# Shaping a minibinder for GrdX

A histidine sits in a loop of GrdX, a protein from Caldanaerobacter subterraneus, offering a binder both a ring to lie against and backbone for hydrogen bonds. Nearby helices add hydrophobic and charged side chains to the site.

Target sequence: MKYVIITNNPLVRDKYPQDCEFVVGTIVNVLTRCRDLIHKGYVLMSHPLAGNVKPDCSPFKSVLLKENKGPVDFNSVMIIEECLHKVKEIIEKEGINCIENEKVLNDFAYLDKELIKEAIETFRE

Starting binder, 70 residues: SMFKKIVKAIVKVEGELSKNLEPFFIDLFAGNAEDPVDLLEMLVENADELSGYVSEEDLEELKEVYEELQ

Here is the predicted structure of the unmutated complex.
């Protein structure tokens, strides 16, 4: 069964180099790429906002998608559109607050990596 | 380490929530945590709302890890 990880997190790229598509940018860029893939027949296998408590605080996001040859998955479309709407709404209201503390950034990158690892392990079972 | 314990407990709870691909969880995920300890605290404070979606065992482990920080 074929899957892809869409991520802007270097720790995820480094851990899964053959299974990921690395996205340069913010969480909005990651989710937008997921939406493009969903319209090409990919199906969400993890929630796009899982573990991301506040999109403007943690810059990292990883999402698991399954390649599917069937019609566009309507549930995936609904979820990704709601996620994009919420993230853009939060950023519009609060702005982007870049974390400059390298330790905090590394902690969030590690958390994101462990979350996607759990999703992949569940998928492979 | 204590950090890895915190992350492991969060991942178990968030992993269960992530399997429920439903729009109504979007507001829970868009919280106000500024670091993983804040996320842990937020999950503990909202445990009643997570009941039914996350096993009681994972919620109890989350609470135990939070208590170790006190």
């Amino acid at each position: 069964m074929k899957y892809v990880i869409i991520t802007n997190n270097p720790l995820v790229r480094d851990k899964y180099p053959q299974d990921c598509e690395f996205v340069v940018g913010t969480i909005v860029n990651v989710l937008t790429r997921c939406r493009d893939l969903i319209h090409k027949g990919y199906v969400l296998m993890s929630h796009p906002l899982a573990g991301n408590v506040k999109p403007d605080c943690s810059p990292f996001k990883s999402v698991l998608l399954k390649e599917n040859k069937g019609p566009v998955d309507f549930n995936s479309v609904m979820i990704i559109e709601e996620c994009l709407h919420k993230v853009k709404e939060i950023i519009e209201k609060e702005g982007i607050n870049c974390i400059e503390n390298e330790k905090v950034l590394n902690d969030f990158a590690y958390l994101d990596k462990e979350l996607i690892k759990e999703a992949i392990e569940t998928f492979r079972e | 380490s204590m950090f890895k314990k915190i992350v492991k407990a969060i991942v178990k709870v968030e992993g269960e929530l992530s399997k429920n691909l439903e729009p109504f969880f979007i507001d829970l995920f868009a919280g106000n945590a500024e670091d993983p300890v804040d996320l842990l605290e937020m999950l503990v404070e909202n445990a009643d709302e997570l009941s039914g979606y996350v096993s009681e065992e994972d919620l109890e482990e989350l609470k135990e890890v939070y208590e170790e920080l006190q």

All structures and outcomes here are computed: a prediction of the interface, not an experiment, decides each verdict. Each variant is made from the running best and compared with it, and its mutations carry forward only where stated.

## A33L + L39I

Binder residues A33, in a loop, and L39, in helix 3, both rest on target V53. What do other hydrophobic shapes do here?

Result: The pair is predicted to be harmless. L33 only grazes target C57 and F108, and I39 target G51, F108 and L111, suggesting that close packing on V53 is dispensable.

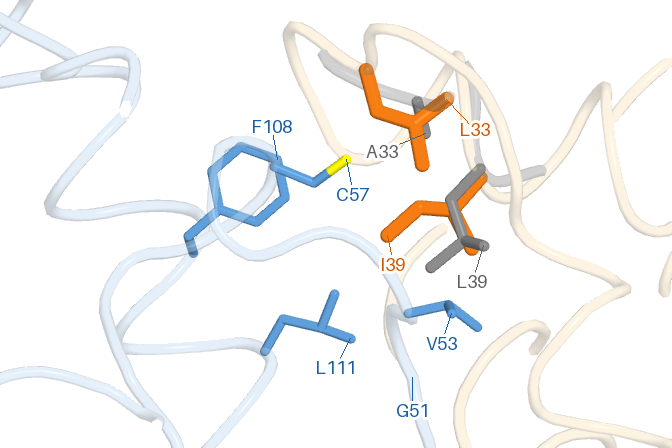
A33L + L39I near target V53 and F108, with old side chains gray, new ones orange and target residues blue. Here and below, any dashes link polar atoms that lie close in one sampled model; some don't hold up in repeat predictions, and the text doesn't count them.

## S18E + E34Y

The binder's S18, in helix 1, hydrogen-bonds to the backbone of target H47, while its loop residue E34 brushes target V104 and F108. Do larger side chains matter?

Result: The calculation is indifferent. E18 keeps the bond and lies against target S46, H47 and A50, and Y34 meets target K54 and C57. Packing lost at binder E14 and L21 may offset these gains.

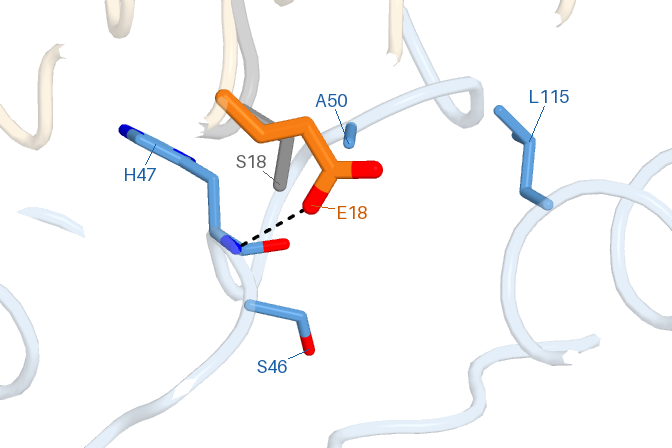
S18E beside target S46, H47 and A50.

## A33T + P36A

Binder A33 touches target V53, and binder P36, in helix 3, touches target D107. How do threonine and alanine fare?

Result: They are expected to hurt greatly, and the binder cannot be placed reliably. A beta-branched threonine, the loss of rigid proline, or both may unsettle the approach to helix 3.

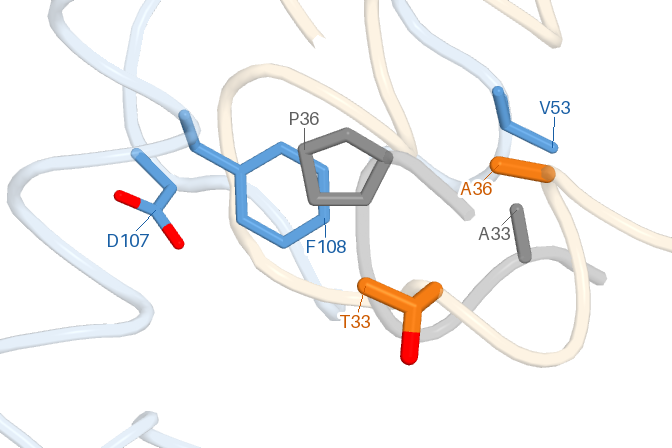
A33T + P36A overlaid on the earlier pose, near target V53, D107 and F108.

## V11R + I26N

Binder V11, in helix 1, sits against target E114, L115 and E118. Binder I26, in helix 2, nestles among target L49, E82, C83 and K86. What if both turn polar?

Result: The calculation strongly disfavors this variant. R11 forms salt bridges with E114 and E118 but approaches the target's positive K117. N26 trades its packing for a hydrogen bond to target H47, probably a poor exchange.

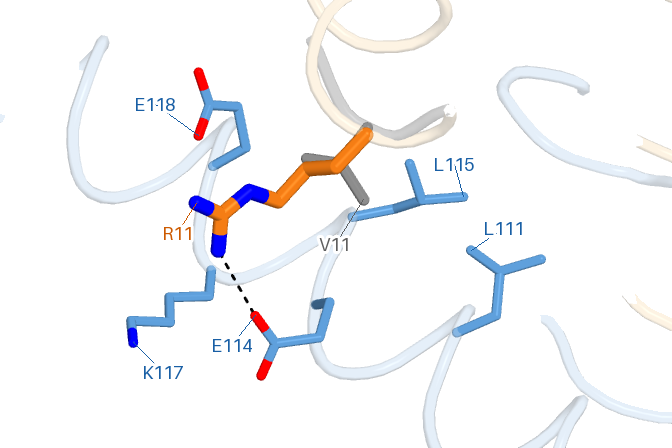
V11R among target E114, L115, K117 and E118.

## E14R + A30L

In helix 1, binder E14 bonds to the backbone of target G51 and contacts G51 and L115. In helix 2, binder A30 skims target N52, V53, K86 and I90. What follows from reversed charge and added bulk?

Result: The mutations are predicted to be harmful. R14 bonds to the backbone of target A50 instead, L30 meets target L49 and K86, and binder A33 loses its V53 packing. The fit along the target loop may be disturbed.

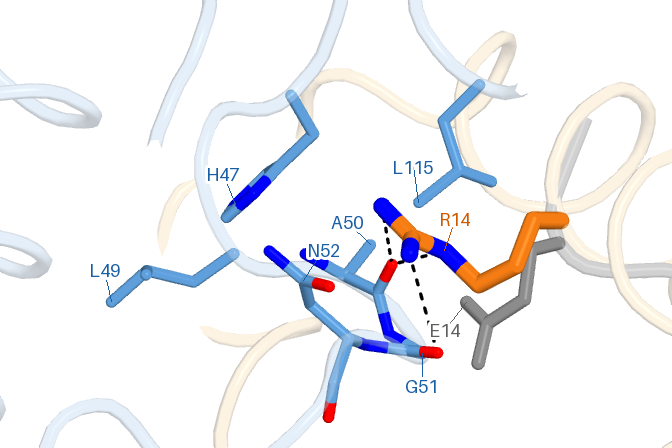
E14R beside target A50, G51 and L115.

## F3Y + L39F

Binder F3, in helix 1, lies on target D107 and Y110, and binder L39 on target V53. What do an extra hydroxyl and a ring bring?

Result: They are expected to hurt. Y3 hydrogen-bonds to D107 and F39 adds target G51 and L111, but binder V7, E14 and I26 all lose some packing, perhaps displaced by the bulk.

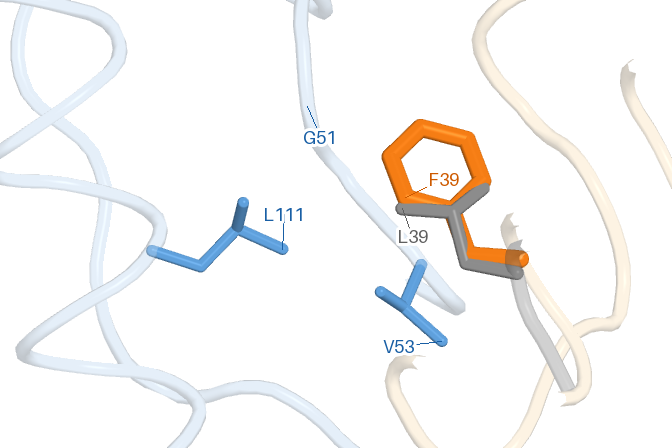
L39F near target G51, V53 and L111.

## K19L + F29I

Binder K19, in helix 1, touches target T122, while binder F29, in helix 2, covers target H47, L49 and A50. How do aliphatic replacements compare?

Result: Little change is predicted. L19 still reaches T122, so charge seems unnecessary there. I29 merely brushes target N52, and the contacts do not explain why this costs so little.

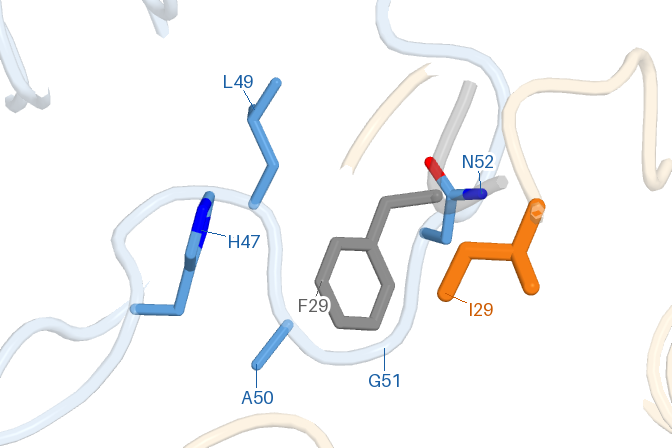
F29I beside target H47, L49, A50 and N52.

## F3V + V11F

Binder F3 contacts target D107 and Y110, and binder V11 target E114, L115 and E118. What happens when they swap side chains?

Result: The swap is predicted to be very harmful, leaving no dependable binding geometry. A ring may crowd position 11, or valine may leave a gap at position 3.

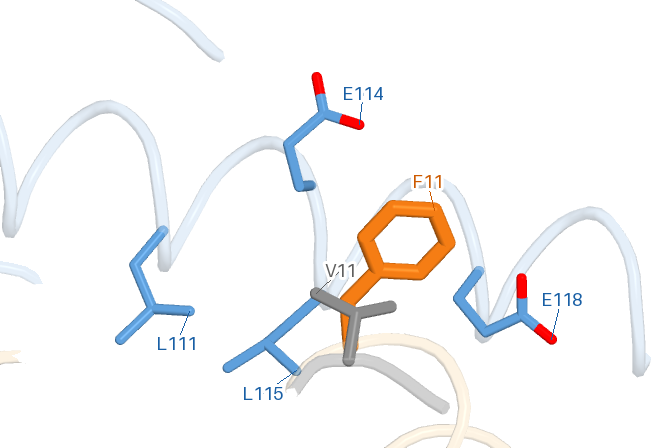
V11F near target E114, L115 and E118.

## V11M + E14D

Binder V11 and E14 share target L115, and E14 also bonds to target G51. What if the first grows and the second shortens?

Result: This is expected to hurt badly, and the binder's placement becomes uncertain. Methionine may be too long, or aspartate too short to reach G51.

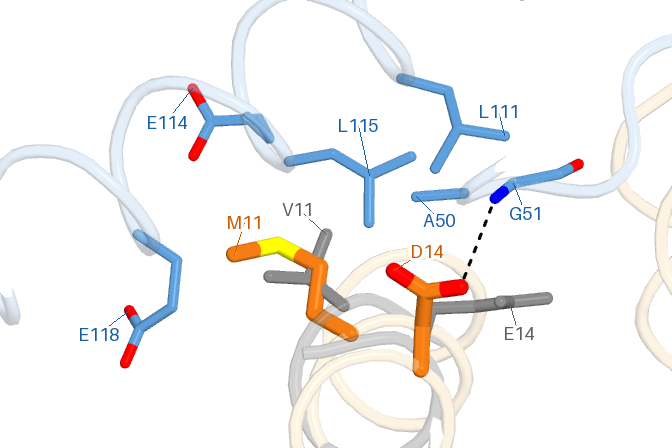
V11M + E14D near target G51, E114, L115 and E118.

## V11E + D35N

Binder V11 faces target E114, L115 and E118, and binder loop residue D35 grazes target F108. What does moving a negative charge from 35 to 11 do?

Result: The move is disfavored by the calculation. E11 loses valine's packing and sits near both target glutamates, making repulsion a likely cause. N35 stays at the interface's fringe.

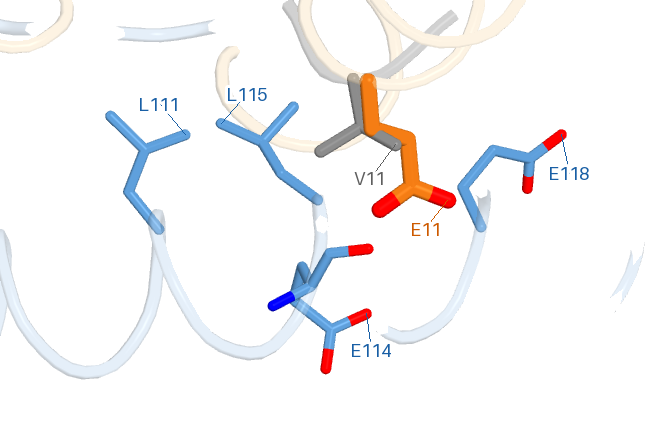
V11E beside target E114, L115 and E118.

## V11K + F29R

Binder V11 touches target L115 and the acidic E114 and E118, while binder F29 rests on target H47, L49 and A50. How do positive charges fare?

Result: A large harmful effect is predicted, with no trustworthy pose. Both mutations put charge on hydrophobic contacts, which may explain it.

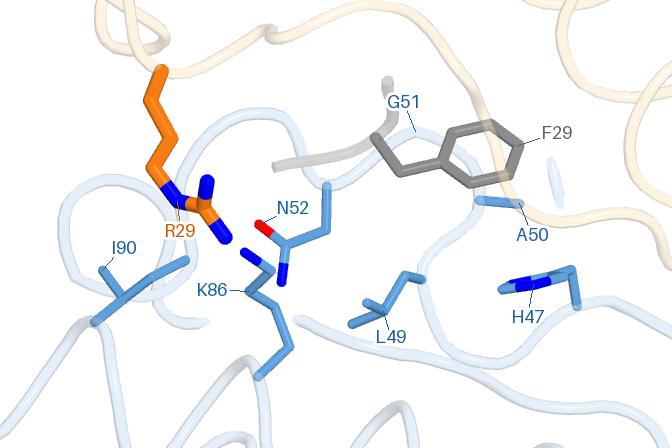
F29R overlaid on the earlier pose, near target H47, L49 and A50.

## A33V + D35P

In the binder loop, A33 contacts target V53 and D35 skims target F108. What comes of more conformationally restricted residues?

Result: They are strongly disfavored by the calculation, which finds no reliable placement. Proline or beta-branched valine may prevent the loop from taking a suitable shape.

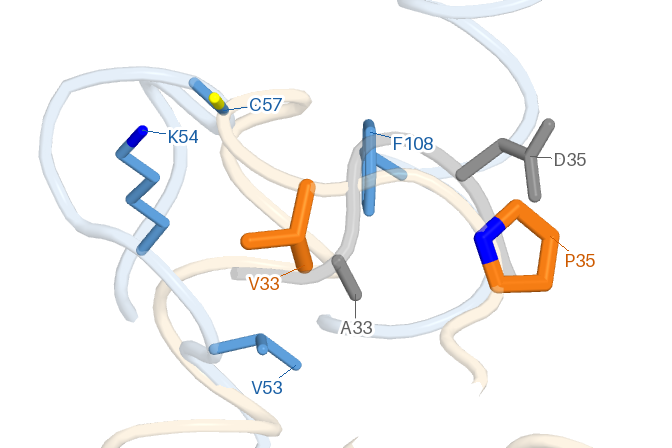
A33V + D35P overlaid on the earlier pose, near target V53 and F108.

## K4V + N32V

Binder K4, in helix 1, lightly touches target Y110, as binder loop residue N32 does target V53 and K54. Does valine alter these edges?

Result: The pair is predicted to be harmless. V4 still grazes Y110 and V32 has no lasting contact, so neither original side chain seems important.

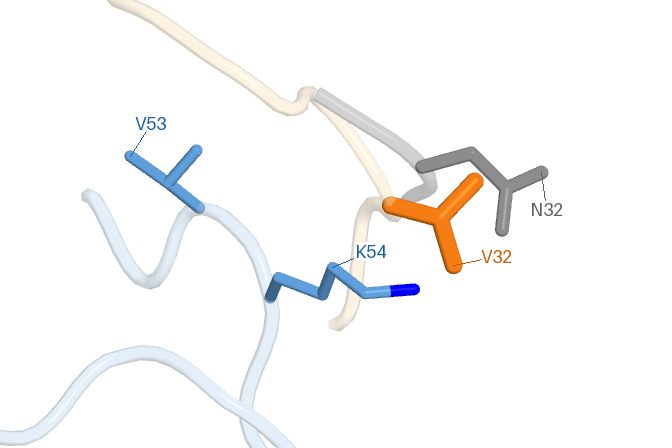
N32V near target V53 and K54.

## D35S + P36I

Where the binder's loop meets helix 3, D35 brushes target F108 and P36 rests on target D107. What do serine and isoleucine do?

Result: They are expected to help, and this variant becomes the running best. I36 keeps D107 and adds target F108 and L111, while S35 stays peripheral. Covering that hydrophobic patch is the likely gain, though binder L28 and F29 also pick up target N52.

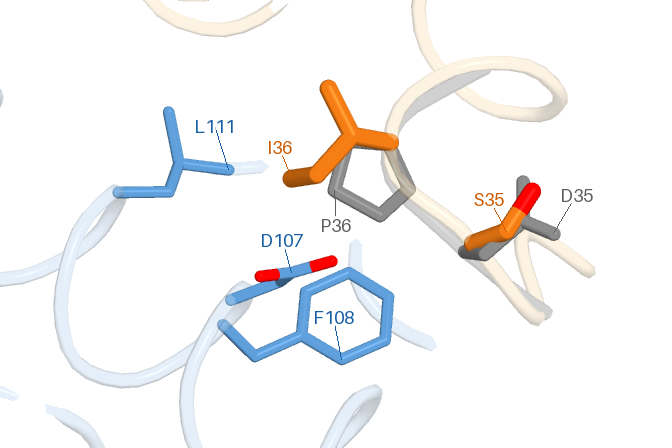
D35S + P36I beside target D107, F108 and L111.

## K4L + F29L

Binder K4 skims target Y110, and binder F29 now covers target H47, L49, A50 and N52. How does leucine serve at both?

Result: The calculation has no clear preference. L4 settles against Y110 while L29 makes only light contacts, so gain and loss may cancel.

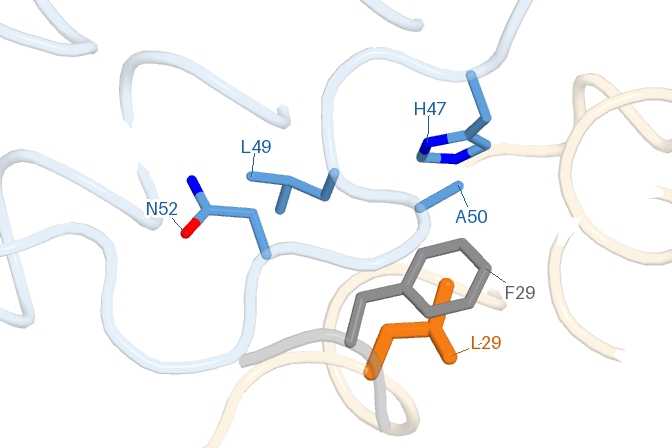
F29L near target H47, L49, A50 and N52.

## L28F + F29Y

In helix 2, the backbone of binder L28 bonds to target N52, and binder F29 lies along the same target loop. Does enlarging both matter?

Result: The change is predicted to be harmless. F28 keeps the bond and adds packing on N52, and Y29 retains phenylalanine's partners, suggesting an almost unchanged fit.

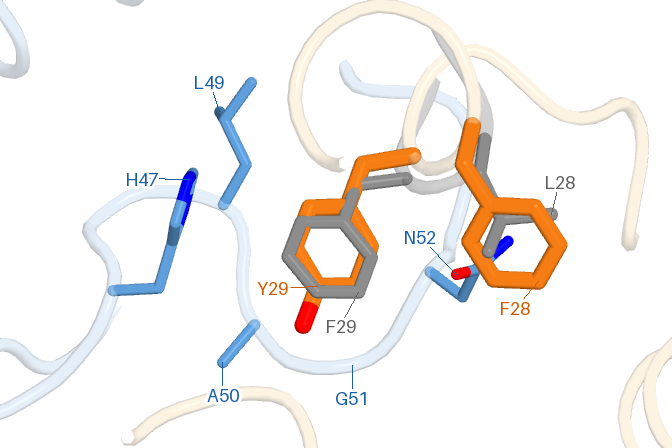
L28F + F29Y beside target H47, L49, A50 and N52.

## G31N + N32G

Binder loop residue G31 lightly touches target N52 through P55, and its neighbor N32 grazes target K54. What if the glycine moves along by one?

Result: The exchange is favored by the calculation and joins D35S + P36I in the running best. Neither new residue makes firm contact, but the backbone of binder A33 now bonds to target N52, replacing the bond from L28. Glycine at 32 may let the loop turn differently.

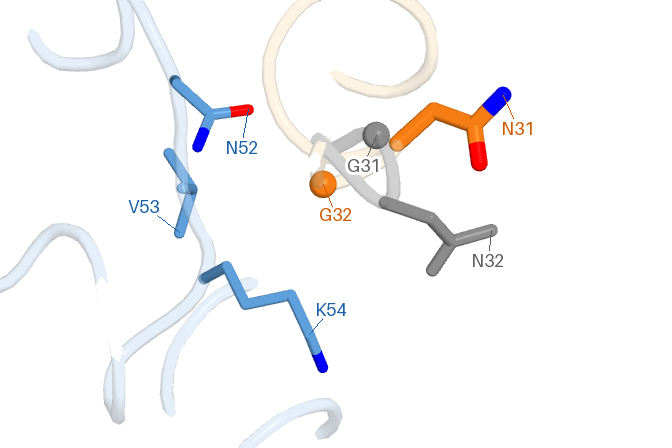
G31N + N32G near target N52, V53 and K54.

## E14R + E34W

Binder E14 lies against target G51 and bonds to its backbone, while binder E34 now rests on target K54. What follows from replacing both acids?

Result: The pair is expected to hurt greatly. W34 keeps K54, but R14 makes only glancing contacts, and both the G51 bond and the bond from binder A33 to target N52 disappear. Those losses are the likely cause.

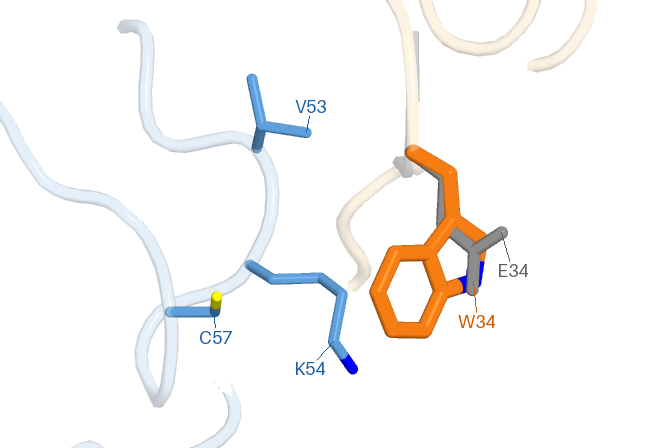
E34W near target V53, K54 and C57.

## The final design

The overall best carries G31N + N32G + D35S + P36I. The calculation strongly favors it over the start, and its interface is predicted with confidence.

Final sequence: SMFKKIVKAIVKVEGELSKNLEPFFIDLFANGAESIVDLLEMLVENADELSGYVSEEDLEELKEVYEELQ

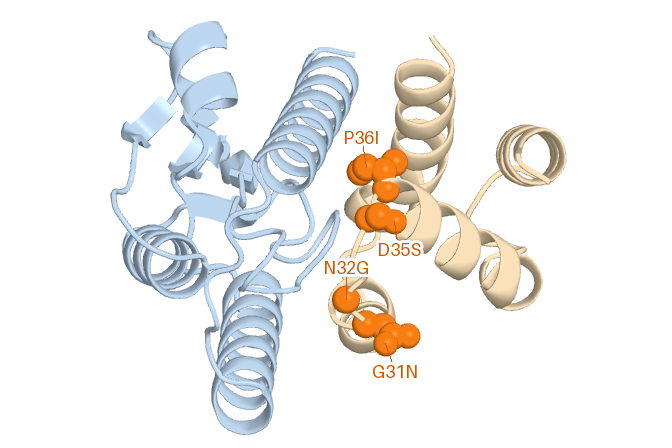
The final complex, with target pale blue, binder pale orange and side chains that differ from the start as orange spheres.

## What GrdX wants from a binder

The predictions favor hydrophobic cover along the target helix from D107 to E118, supplied by binder F3, V7, I10, V11 and I36. Isoleucine at 36 extends that cover to target F108. Compact valine appears to suit position 11, since every variant with a larger or charged residue there is disfavored.

Along the target loop, they favor hydrogen bonds from binder E14 to G51, S18 to H47 and the A33 backbone to N52, with glycine at binder position 32. In helix 2, the model has hydrophobic I26 against target L49 and C83, and acidic D27 paired with target K86. Binder position 29 accepts aromatic or aliphatic side chains, and positions 4 and 19 tolerate hydrophobic ones.

The predictions argue against arginine or aspartate at binder position 14, asparagine at 26, arginine at 29, beta-branching at 33 and proline at 35. Because the mutations come in pairs, each single-position preference remains an inference.